Student: The target is a sigma 54-interacting transcriptional regulator from Gammaproteobacteria: MPAQKVEKRAVVYGDPRTAELFQLATRVARSEATVMVTGPSGTGKEVLARYIHDHSSRAEQAFVAINCAAIPENMLEATLFGYEKGAFTGAVQGCPGKFEQAQGGTLLLDEITEMDLGLQAKLLRVLQEKEVERLGSRKMIPLDVRVIATSNRDLKKAVQDGLF

The starting minibinder is: PRRRRRLRFLDRFFFIIDLDPDGAGLYLRLGGKLYSREAVERFFDAYERNPDDEEEVFEYFAEELQ

Co-folded model of the target and the binder:
Amino acid sequence: MPAQKVEKRAVVYGDPRTAELFQLATRVARSEATVMVTGPSGTGKEVLARYIHDHSSRAEQAFVAINCAAIPENMLEATLFGYEKGAFTGAVQGCPGKFEQAQGGTLLLDEITEMDLGLQAKLLRVLQEKEVERLGSRKMIPLDVRVIATSNRDLKKAVQDGLF
Amino acid sequence: PRRRRRLRFLDRFFFIIDLDPDGAGLYLRLGGKLYSREAVERFFDAYERNPDDEEEVFEYFAEELQ
């Protein structure tokens, strides 16, 4: 009788280099460092992001995702950071943002390179101070959230252009 | 206006996993440079010996990469 059967999520990759890369990703997952996943659409960036979460110290905690390209810019800010009643036309009641929803866990910022500079500055403050302020509020909410981000930009060009 | 570095502020370092079929790899971004798998593996060997001091291990190792 086997003493214990280890089950893990099935990950199917045809390229041995990709399989080896996922093994290295397990080591990355154990750190608390921010991770950027790059590659063309359809290469499994979201799958890898989930893999990192599942193999991290936060595996039993929330995994919250937001696609920065799929949400209009003016709604992206409200979705990320949350808002109080009356913060804008249509804010009929307060709503926690994605950072609050990911508290203690992991937040996936999918397609992060679609975020404009103004929103980037606010995101930077949130990540540096480890706290968030809802739109229409002056109260700061302390955060403990690991961030994973994805981009479909070419890595070397993005570094040359100062994006990463 | 020139586009600024959007993600430079996230950490002094962060890991990059590139899934591009022709450039797949694990990288460490530090000081505006990318370091490839060999450097990343050496970093993890050092980090796994002293995981509570991730930033200190990284800063020490960055000097060795110079």

Tutor: All structures and effects of sequence changes here are computed predictions, not measurements.

Student: What happens to binding in the D18E/F44H variant?

Tutor: It likely goes down sharply. In the parent, binder Asp18 hydrogen-bonds to target Thr38, and helix residue Phe44 rests against target Arg27 and Val28. The variant has no reliable placement, so either the longer acid or the more polar ring could be responsible.

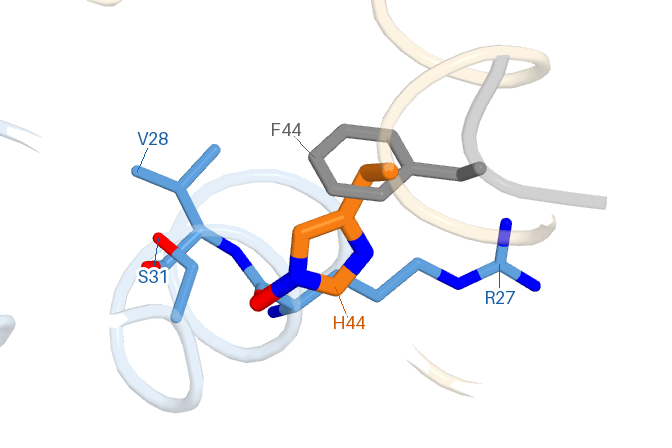
F44H, with the old side chain gray, the new one orange, and target Arg27, Val28 and Ser31 blue. Dashes in these pictures mark polar contacts in a single prediction; the text goes by what most predictions agree on, which may be fewer bonds.

Student: Sort L26R/E41R/E54Q into one of three bins: stronger binder, weaker binder, or no change.

Tutor: A much weaker binder, by prediction, with no dependable pose. The parent's two glutamates make little contact, but its second-strand Leu26 covers target Leu24 and Val28. A charge plausibly suits that greasy patch poorly.

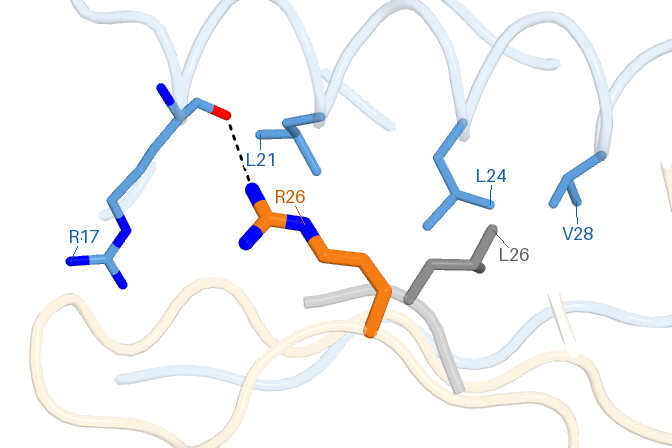
L26R with target Arg17, Leu21, Leu24 and Val28.

Student: How would you characterise the impact of L7Y/L34V/E48Q on the bound state?

Tutor: The modelled bound state is destabilised. Binder loop residue 7 gives up target Leu163 and Phe164 for Thr113. The binder's shorter Val34 no longer reaches target Leu155, and its Gln48 and Asp45 both lack the former salt bridges to target Arg27. Any of these losses could matter.

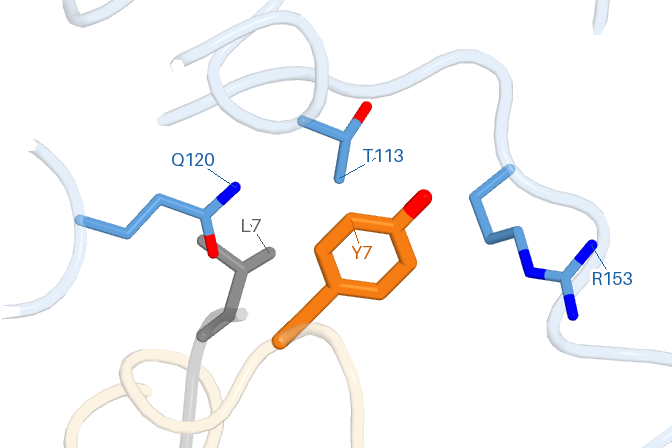
L7Y, old binder overlaid on the new pose, with target Thr113, Gln120 and Arg153.

Student: Is L10I/I17E/R29M predicted to bind more strongly?

Tutor: No, it appears to bind more weakly, and its placement is uncertain. The parent's first-strand Ile17 nestles among target Leu21, Ala25, Val35 and Leu48, where burying an acid is probably costly. Binder Arg29, which holds target Phe164, and the peripheral Leu10 change too.

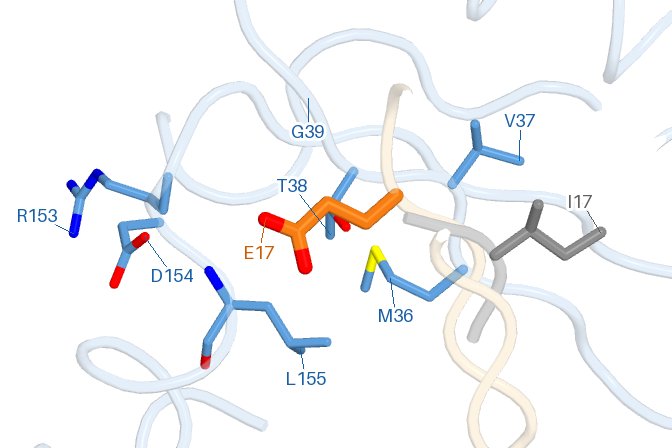
I17E, overlaid on the parent's pose, with target Met36, Val37, Thr38 and Leu155.

Student: What happens to binding with R3I/D18I/E48D?

Tutor: It likely goes down, and no trustworthy pose emerges. Binder Arg3 has no steady partner, but an isoleucine side chain at 18 cannot hydrogen-bond to target Thr38, and a shorter acid at 48 may miss target Arg27.

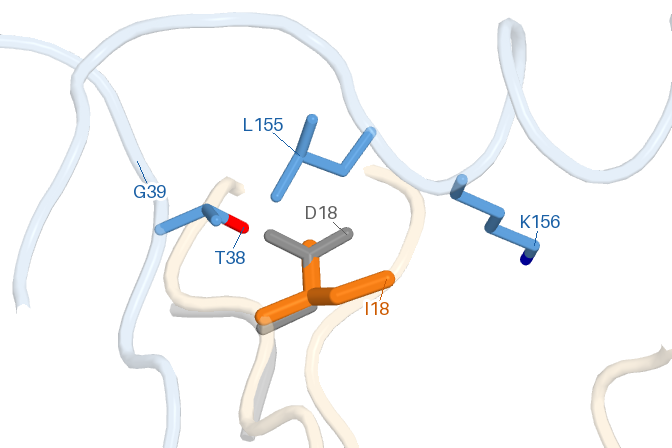
D18I with target Thr38, Gly39, Leu155 and Lys156.

Student: Which bin takes R6E/F13A/E48Q?

Tutor: No predicted change, so the parent stays. Binder residue 13 leaves target Ala33 and residue 48 loses its salt bridge, while residue 6 hardly touches the target anyway. These contacts seem dispensable, though a new hydrogen bond from binder Glu54 to the backbone of target Glu32 may compensate.

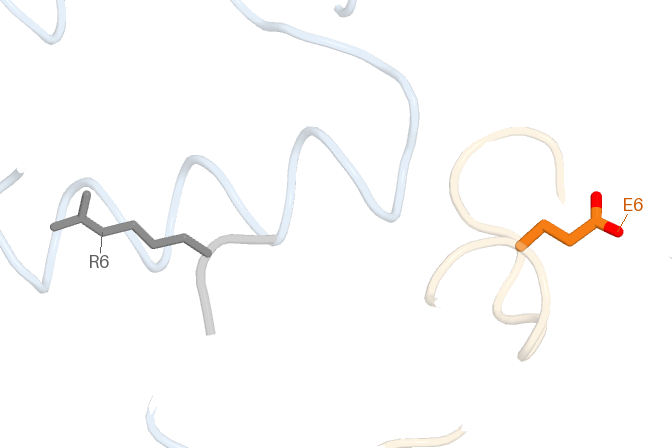
R6E, old binder overlaid on the new pose.

Student: How does R6H/F15S/E48S affect the bound state?

Tutor: It is predicted to be greatly destabilised, with no settled pose. Binder Phe15 lies against target Val28 and Ala33 while its backbone pairs with target Thr34 and Met36. Since positions 6 and 48 tolerate other substitutions, losing that ring is the likeliest cause.

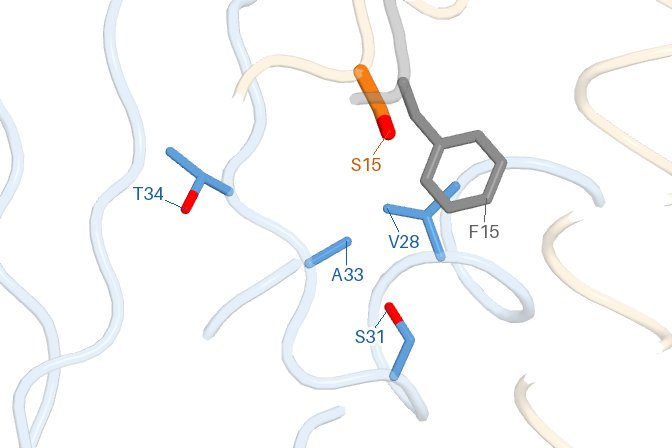
F15S with target Val28, Ser31, Ala33 and Thr34.

Student: Is L7I/F44I predicted to bind more strongly?

Tutor: No, it appears comparable and isn't kept. Binder Ile7 lets go of target Leu163 and Phe164, suggesting that those loop contacts are optional. Binder Ile44 loses target Val28 but still meets Arg27, so a ring seems unnecessary there.

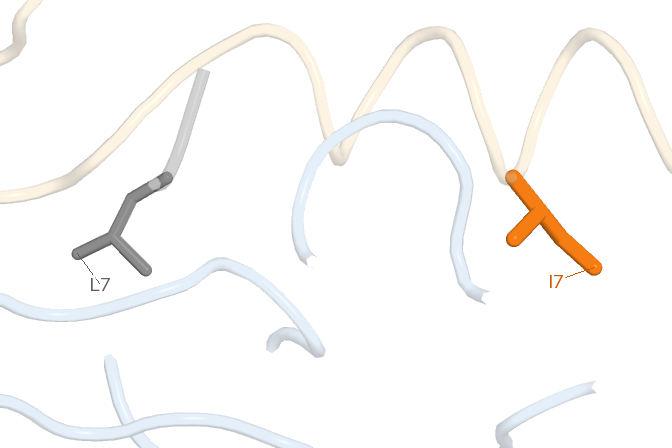
L7I, old binder overlaid on the new pose.

Student: What happens to binding with F9Y/Y27W/L34M?

Tutor: It likely stays put, and the parent remains. Binder Tyr9 adds target Ile112 and Gln120, and binder Met34 keeps target Leu155, which the bulkier ring at 27 only grazes. Binder Phe14 and Ile17 lose some packing, so gains and losses may cancel.

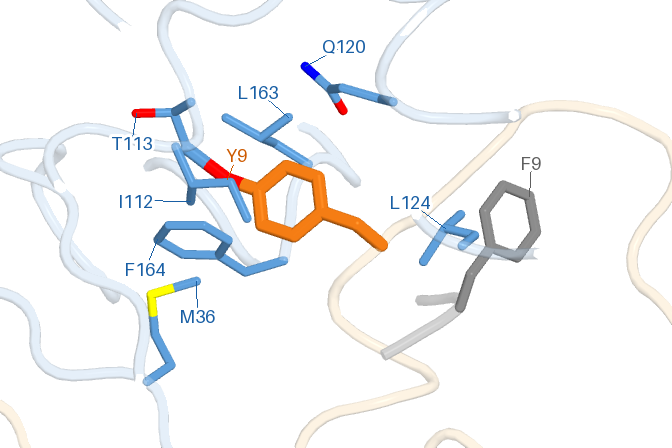
F9Y, old binder overlaid on the new pose, with target Ile112, Gln120 and Leu124.

Student: Stronger, weaker or no change for R6K/D11H?

Tutor: No change is predicted, and neither substitution is kept. Both binder loop positions have little or no contact with the target, before or after.

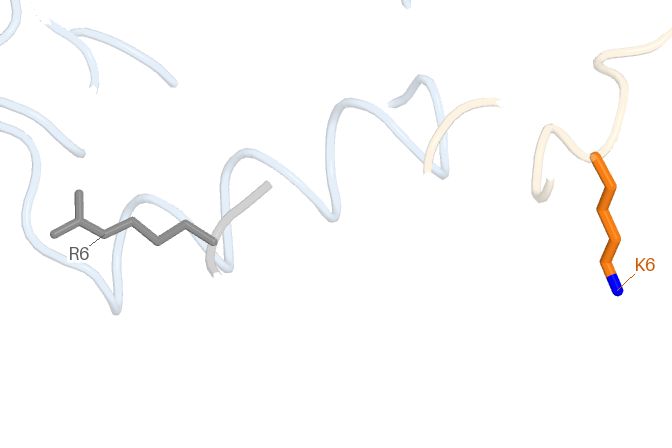
R6K, old binder overlaid on the new pose.

Student: What is the impact of D18H/P21H on the bound state?

Tutor: The computed complex is destabilised. Binder His18 retains target Thr38 and Leu155, so those contacts don't explain it. The pose shifts, parting binder Ile17 from target Ala25 and binder Asp20 from target Pro40. Losing the proline may loosen that loop.

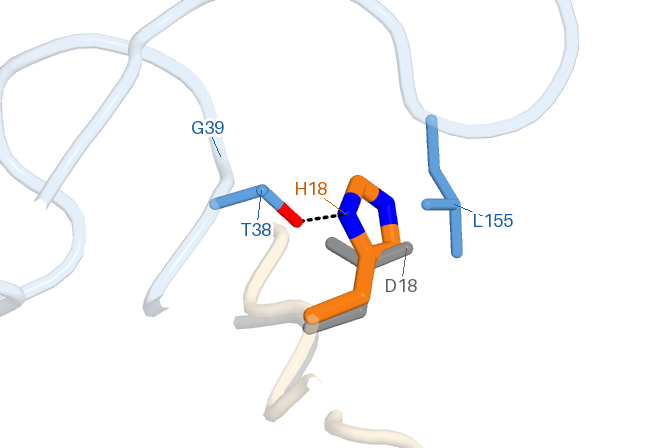
D18H with target Thr38, Gly39 and Leu155.

Student: Is D11T/F44L predicted to bind more strongly?

Tutor: Yes, it appears to, and it becomes the parent. Binder Leu44 keeps both target Arg27 and Val28. Binder Thr11 now brushes target Thr34 and Leu124, and its neighbour Leu10 settles against that threonine. An uncharged residue may let the loop approach, or leucine may fit better at 44; neither effect is isolated.

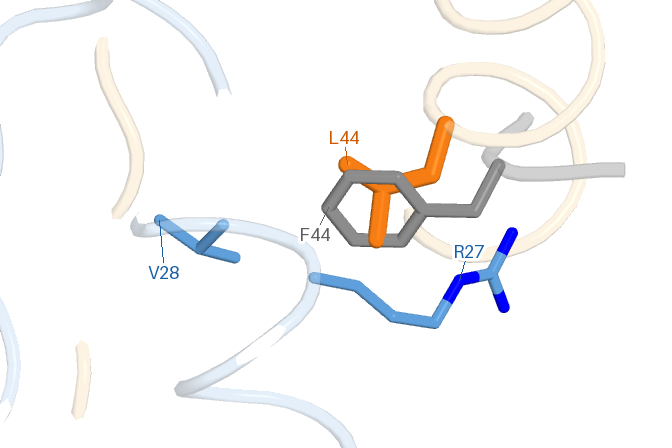
F44L with target Arg27 and Val28.

Student: What happens to binding with R5S/T11L/L26V?

Tutor: It likely goes up, and all three carry forward. Binder Leu11 now lies against target Leu127 and Gln128. That added nonpolar contact may outweigh the losses, which include the smaller binder Val26 keeping target Leu24 but not Val28. Binder Ser5 has no steady partner.

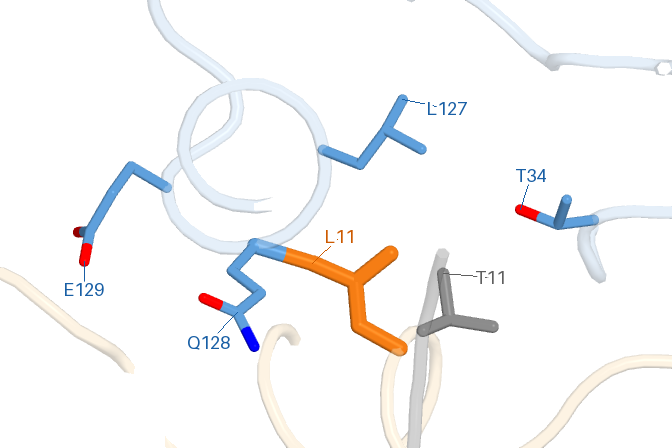
T11L with target Thr34, Leu127, Gln128 and Glu129.

Student: Which bin takes I16L/I17W/L34F?

Tutor: Weaker binder, as modelled. Binder Trp17 touches more of the target's hydrophobic pocket and keeps its backbone bonds. However, binder residues 16, 18, 27 and 34 all come off target Leu155. Extra bulk may prevent both sides of the sheet from seating together.

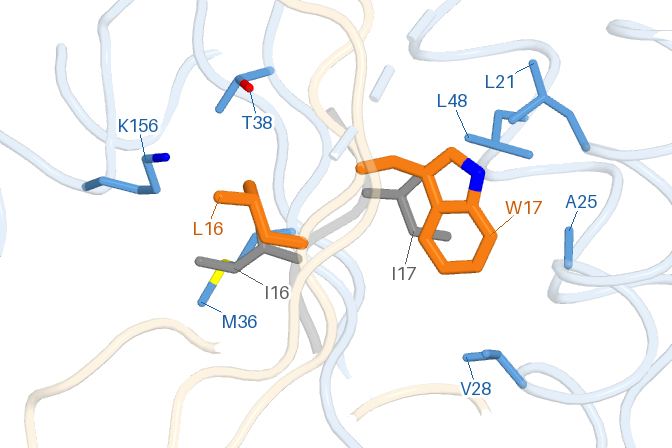
I17W and I16L with target Leu21, Ala25, Val28, Met36, Thr38, Leu48 and Lys156.

Student: How would you characterise the bound state with F13Y/L34D?

Tutor: It is strongly destabilised in the prediction. Binder Tyr13 still meets target Ala33, but binder Asp34 moves from target Leu155 to Lys156, and binder Asp18 and Tyr27 lose that leucine too. An acid is probably a poor cover for this nonpolar spot.

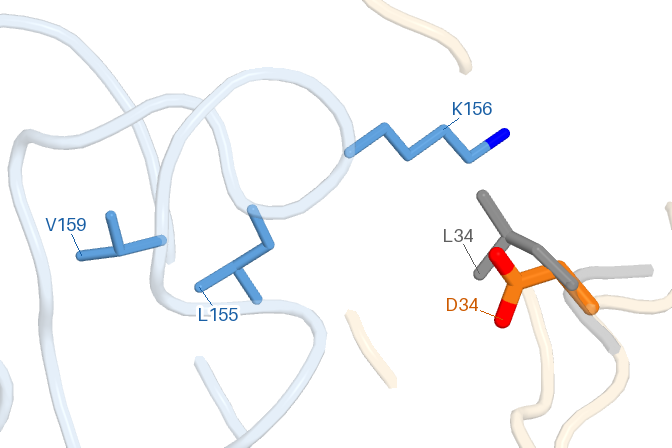
L34D with target Leu155, Lys156 and Val159.

Student: Is I16V/R37Q/Y47R predicted to bind more strongly?

Tutor: Yes, it appears stronger, making it the parent. Binder Val16 preserves the contact with target Leu155. The binder's helices gain hydrogen bonds: Gln37 to target Glu20, Arg47 to the backbone of target Arg30, and Glu54 to target Ser31. These polar additions plausibly help, though no single substitution can take the credit.

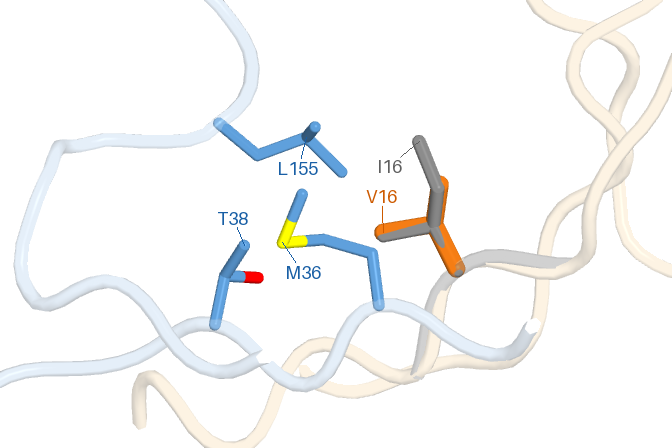
I16V with target Met36, Thr38 and Leu155.

Student: What happens to binding with F15L/P21A?

Tutor: It likely drops steeply. Binder Leu15 keeps the ring's partners, but the pose shifts, separating binder Leu11 from target Leu127 and binder Ile17 from target Ala25. The ring's shape or the proline's rigidity may set the alignment; the contacts alone hardly explain so large a fall.

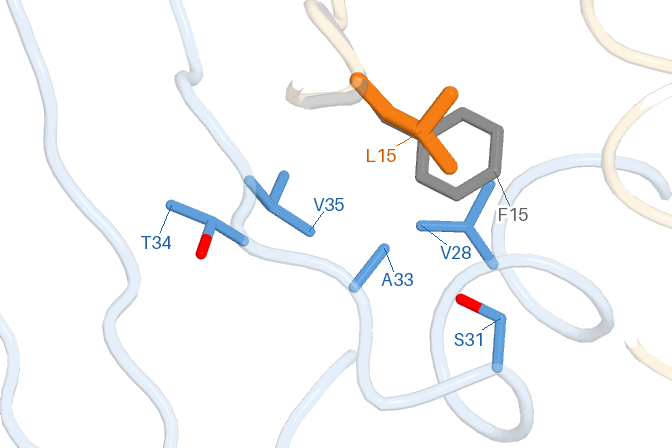
F15L with target Val28, Ser31, Ala33, Thr34 and Val35.

Student: Stronger, weaker or no change for R3F/F13P/E54D?

Tutor: Weaker binding is predicted, although binder Phe3 picks up target Ala121. The shorter binder Asp54 loses target Ser31, and binder Leu11 slips off target Leu127. Proline at 13 may also distort the binder's first strand.

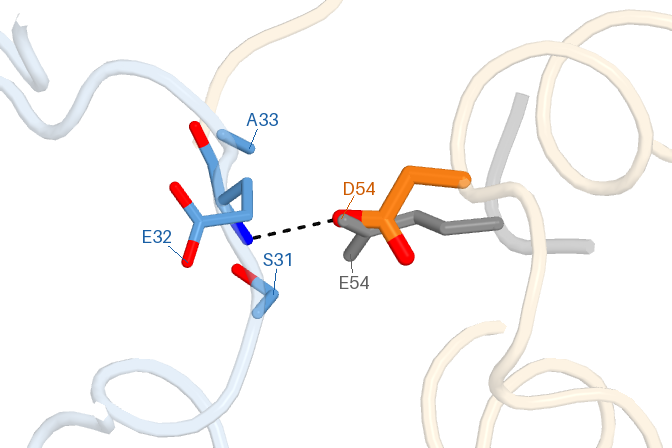
E54D with target Ser31, Glu32 and Ala33.

Student: Which design comes out best overall?

Tutor: The one carrying R5S/D11L/I16V/L26V/R37Q/F44L/Y47R. It is predicted to bind far better than the start, with a confidently modelled interface: PRRRSRLRFLLRFFFVIDLDPDGAGVYLRLGGKLYSQEAVERFLDARERNPDDEEEVFEYFAEELQ

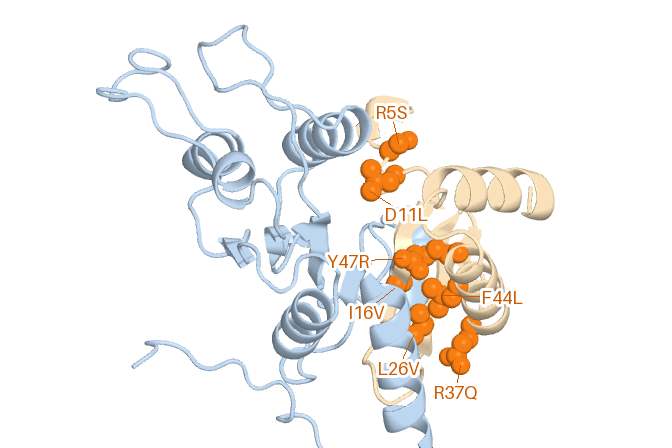
The final complex, with the target pale blue, the binder pale orange, and side chains that differ from the start as orange spheres.

Student: What does this target want from a binder?

Tutor: The predictions favour a strand whose backbone pairs with target Thr34, Met36 and Thr38, with binder Phe15, Ile17 and Leu19 supplying hydrophobic anchors. They also favour keeping target Leu155 covered by binder Val16, Asp18, Tyr27 and Leu34, and placing aliphatic side chains at binder positions 11, 26 and 44. Around that core, binder Gln37, Arg47 and Glu54 offer hydrogen bonds, while the salt bridge from position 48 seems optional.

They disfavour charges at binder positions 17, 26 and 34, large rings at 17 and 34 together, and replacing binder Phe15, Asp18 or Pro21. Every variant combines substitutions, so each of these preferences remains an inference.